Scientist: What is the target, and where does the binder sit?

Colleague: It is the alpha chain of bacterial tryptophan synthase. A nanobody covers the target's P136–P140 loop, a neighbouring loop around V66, and helical residues including N111, L114, I141, E142 and R170. All structures and outcomes here are computed predictions, untested by experiment.

Scientist: The target sequence is: MTDQNNSQHATRNTQHPTPNSPHSKKLNIYFTAGIPKLEDTPEIMKLIQHSGAQIMEIGMPYSDPVADGPVIQKAHEIALKNGMTIARLFSQLKSVKDEIKIPIVLMGYINPILSFGFEEFCKECKDSGVSGLIIPDLPPIEFEKNYGKILGKFGLNFIFLVTPETPDERIKYLDSLSSGFLYAVSSSSTTGNNAKEINNEEYLQRLADLNLKNPVMVGFGIKNKSDFEKVTEKAAGGIIGTAFVNILLENKDWATKGESFIRSIIN

The starting nanobody, numbered sequentially rather than by an antibody scheme, is: QVQLQESGGGLVQPGGSLRLSCAASGSISSIYNVGWYRQAPGKQREPVAISYGDEFTKYAEPVKGRFTISRDNAQNKVYLQMNSLKPEDTAVYYCWLYSVLRQRESWGQGTQVTVSS

The binder's Y98, in CDR3, rests on target P139 and P140. Does Y98W gain or lose affinity compared with its parent, the best design so far?

Colleague: It is predicted to lose affinity. Tryptophan keeps both prolines and reaches target D137, but hydrogen bonds from binder Y32 to target Y62 and from binder Q103 to target R170 disappear. The larger ring may displace its neighbours.

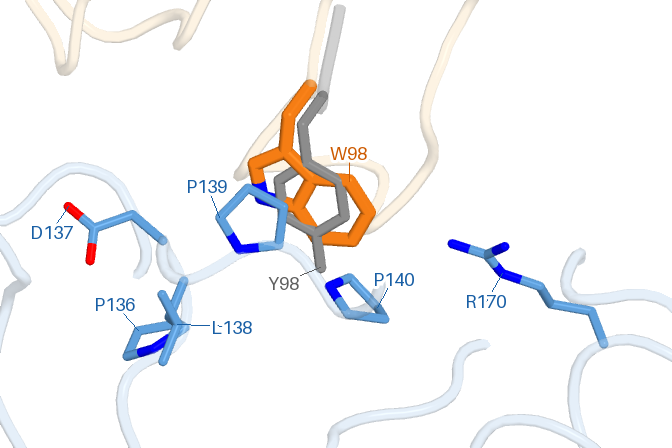
Y98W near target P136–P140 and R170, with the old side chain gray, the new one orange and target residues blue. Here and below, any dashes link polar atoms that lie close in one sampled model; the description keeps to bonds found in a majority of the models.

Scientist: V100, in CDR3, packs against target V66, A67, P136 and D137. True or false: V100Y strengthens binding.

Colleague: False; predicted binding weakens. The variant has no reliable pose, but tyrosine may be too large for the space between these target loops.

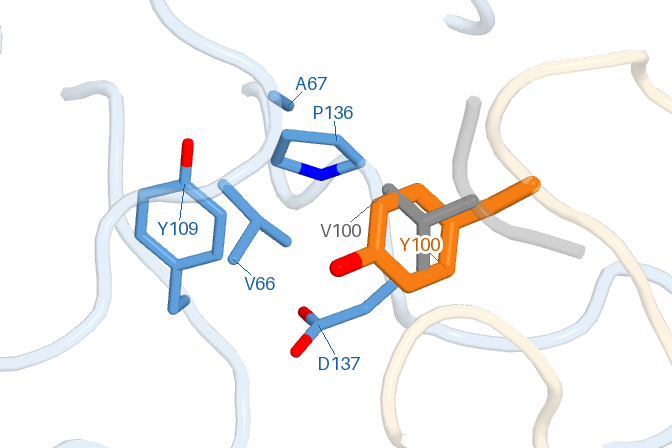
V100Y with target V66, A67, Y109, P136 and D137.

Scientist: E105, in CDR3, forms a salt bridge with target R170. Tell me what E105Q does to affinity.

Colleague: It lowers predicted affinity sharply, and the binder's placement becomes uncertain. Glutamine has a similar shape but no charge, so the salt bridge probably anchors this loop.

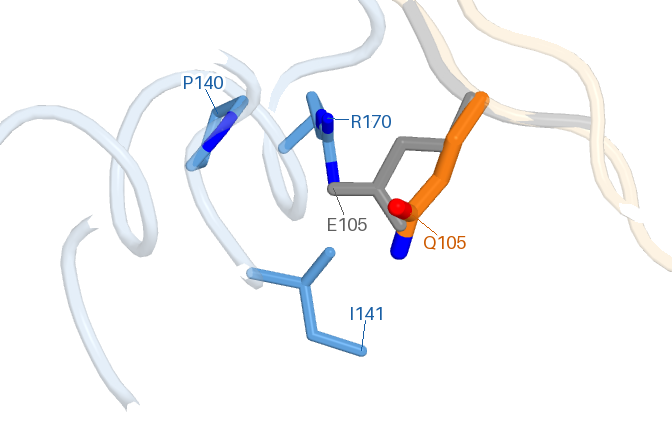
E105Q with target P140, I141 and R170.

Scientist: Y98 lies on those prolines, while L101, also in CDR3, grazes target V66 and T163. Does Y98F+L101V make a weaker binder?

Colleague: No, predicted binding is about the same, and the parent stays. Phenylalanine keeps both proline contacts, suggesting the hydroxyl is dispensable. Valine only brushes target V66, T163 and T190.

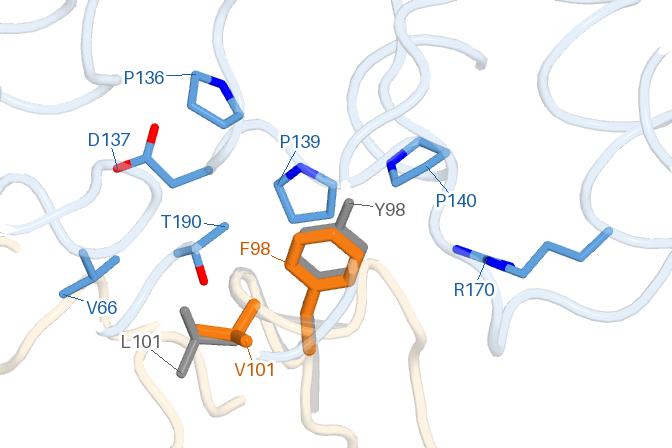
Y98F+L101V with target V66, P136, D137, P139, P140, R170 and T190.

Scientist: I50, in CDR2, lightly touches target E142, and V100 sits between the target loops. Does I50W+V100I gain or lose affinity?

Colleague: It loses predicted affinity. Tryptophan adds no contact, isoleucine loses target A67, and binder Q103 leaves target T163. Crowding at position 100 would fit the tyrosine result, though either mutation could be responsible.

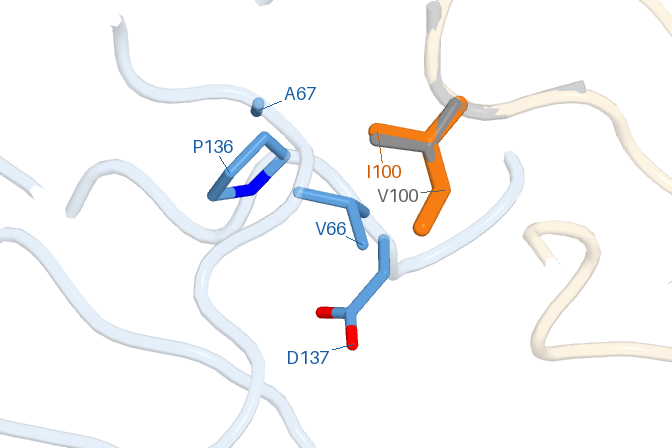
V100I with target V66, A67, P136 and D137.

Scientist: In CDR3, L101 skims target V66 and T163, and R102 skims T163. True or false: L101Q+R102G strengthens binding.

Colleague: False; predicted binding is far weaker, with no trustworthy pose. Such light contacts don't explain that. Glycine might loosen the loop, or leucine might support its shape.

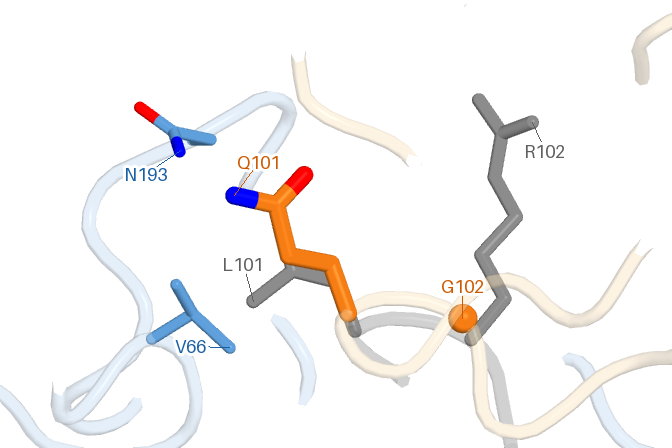
L101Q+R102G with target V66 and N193.

Scientist: N33, in CDR1, hydrogen-bonds to the backbone of target D137 and packs against P139. What does N33Q do to affinity?

Colleague: It leaves predicted affinity essentially unchanged. The longer amide keeps both interactions, so there seems to be room for it. The starting design remains the parent.

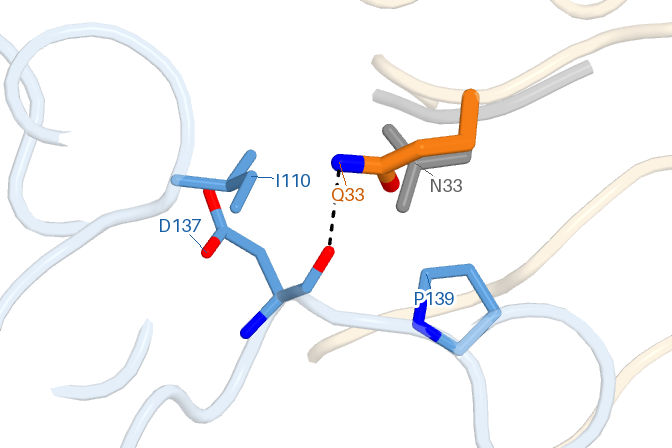
N33Q with target I110, D137 and P139.

Scientist: In CDR2, D54 has no steady contact, and K58 grazes target N146 and Y147. Does D54G+K58L weaken binding?

Colleague: No, it is predicted to strengthen it, and this becomes the parent. Glycine brushes target N111, and leucine brushes L114 and Y147. Binder G53 gains a backbone hydrogen bond to target N111, although binder Y52 loses its bond to E142. Glycine may let the turn settle, or leucine may suit its hydrophobic neighbours; their contributions can't be separated.

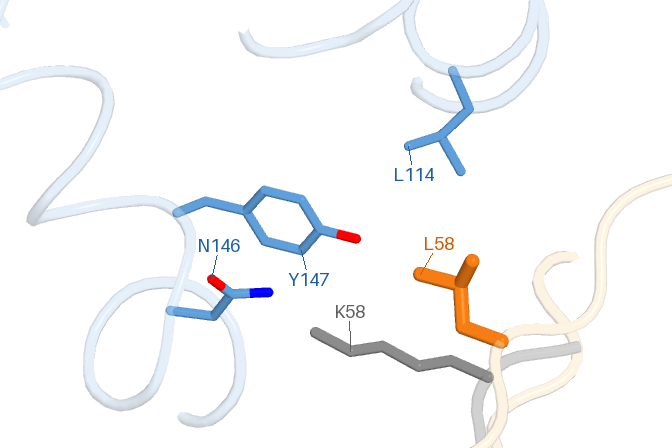
K58L with target L114, N146 and Y147.

Scientist: R104, in CDR3, packs against target P167 and R170. Does R104L gain or lose affinity?

Colleague: It is expected to lose affinity. Leucine only skims target E165, T166, P167 and R170, so it may reach this surface less well in this parent.

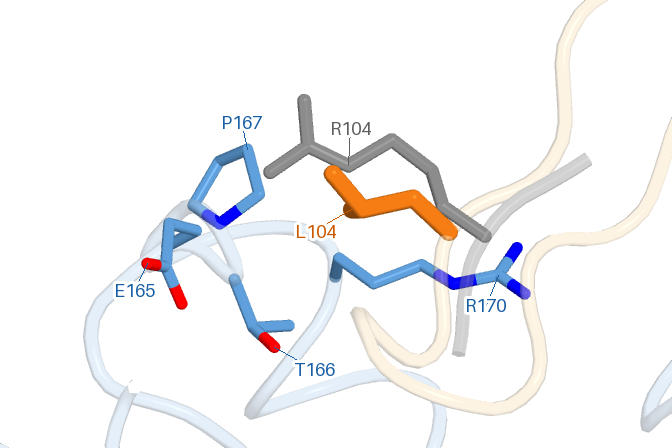
R104L with target E165, T166, P167 and R170.

Scientist: I31, in CDR1, makes no consistent target contact. True or false: I31S strengthens binding.

Colleague: True, predicted binding improves, and the mutation is carried forward. Serine sits against target V66, and binder S30 hydrogen-bonds to target D64. Binder Y32 leaves both, and the G53 bond goes. The smaller residue probably lets CDR1 settle differently.

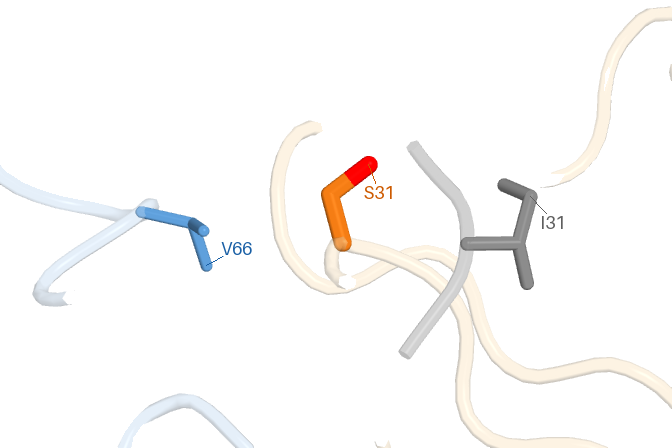
I31S beside target V66, with the old binder laid onto the new pose.

Scientist: L58, in CDR2, brushes target L114 and Y147. Tell me what L58V does to affinity.

Colleague: It raises predicted affinity, giving a new parent. Valine makes the same faint contacts, so they don't explain the gain.

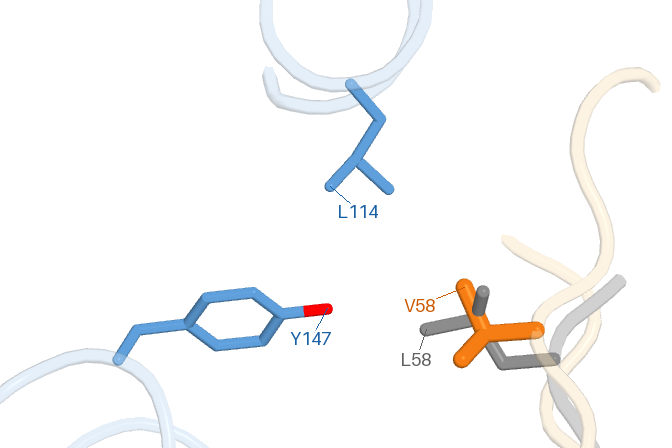
L58V with target L114 and Y147.

Scientist: R104 still lies against target P167 and R170. Does R104L weaken this parent?

Colleague: No, predicted binding is about unchanged, and arginine stays. This time leucine packs against target T166 and P167, perhaps making up for the lost arginine. The mutation's cost seems to depend on the rest of the binder.

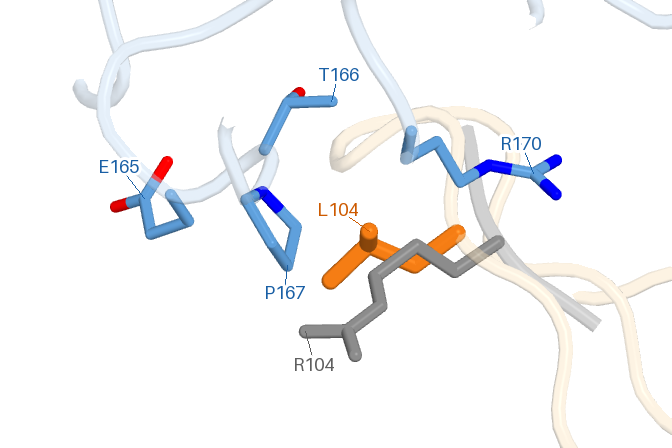
R104L in this parent, with target E165, T166, P167 and R170.

Scientist: N33 bonds to the backbone of target D137, and E55, in CDR2, grazes target N111. Does N33V+E55G gain or lose affinity?

Colleague: It gains predicted affinity and becomes the parent. Valine gives up the hydrogen bond and packs against target P139, while glycine still grazes N111. Nonpolar packing on proline may help, as may a more flexible CDR2 turn, but neither mutation is isolated.

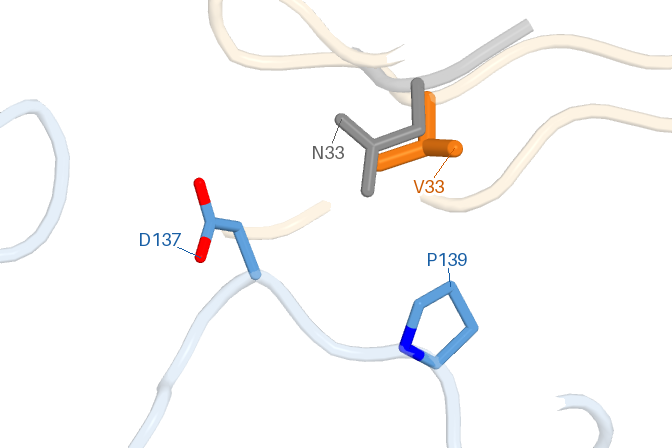
N33V with target D137 and P139.

Scientist: In CDR3, W96 covers target P139 and I141, and E105 pairs with target R170. True or false: W96Y+E105K strengthens binding.

Colleague: False; modelled binding gets weaker. Tyrosine keeps both contacts, but lysine puts a positive charge beside R170, and binder Q103 loses its bond there. Losing the salt bridge is the likely cause, consistent with E105Q, although W96Y may contribute.

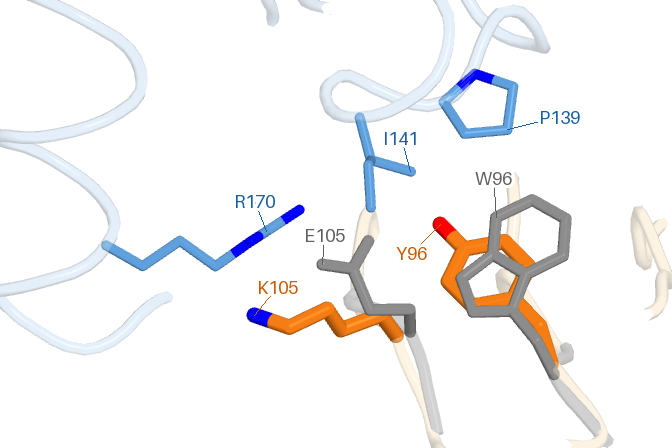
W96Y+E105K with target P139, I141 and R170.

Scientist: Which design is best overall?

Colleague: The one carrying I31S+N33V+D54G+E55G+K58V. It has a confidently modelled interface and is predicted to bind far better than the starting design.

Its sequence is: QVQLQESGGGLVQPGGSLRLSCAASGSISSSYVVGWYRQAPGKQREPVAISYGGGFTVYAEPVKGRFTISRDNAQNKVYLQMNSLKPEDTAVYYCWLYSVLRQRESWGQGTQVTVSS

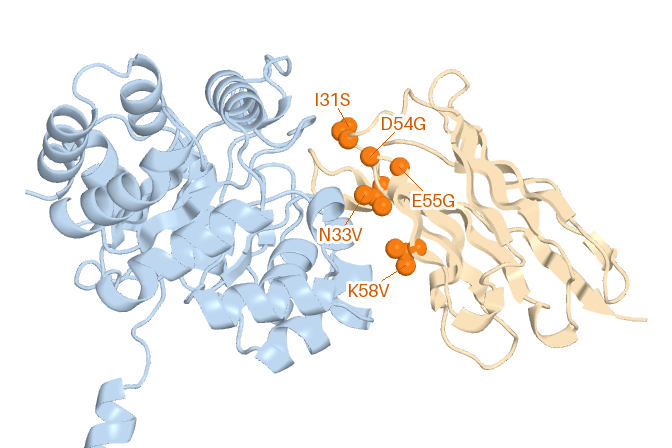
The final complex, with the target pale blue, the binder pale orange and side chains differing from the start as orange spheres.

Scientist: What does this target want from a binder?

Colleague: The predictions favor an acidic residue at binder position 105 facing target R170, with binder Q103 bonding to R170 and the P136 backbone. They favor aromatic cover over target P139–I141, supplied by binder Y37, W96, Y98 and W107, and a compact valine at 100. Binder Y52 and F56 provide nonpolar packing against target L114.

Around that core, they favor small residues: serine at 31 and valine at 58, plus valine at 33 and glycines at 54 and 55, these last three seen only in paired mutations. They argue against removing or reversing the charge at 105, enlarging 98 or 100, and combining L101Q with R102G.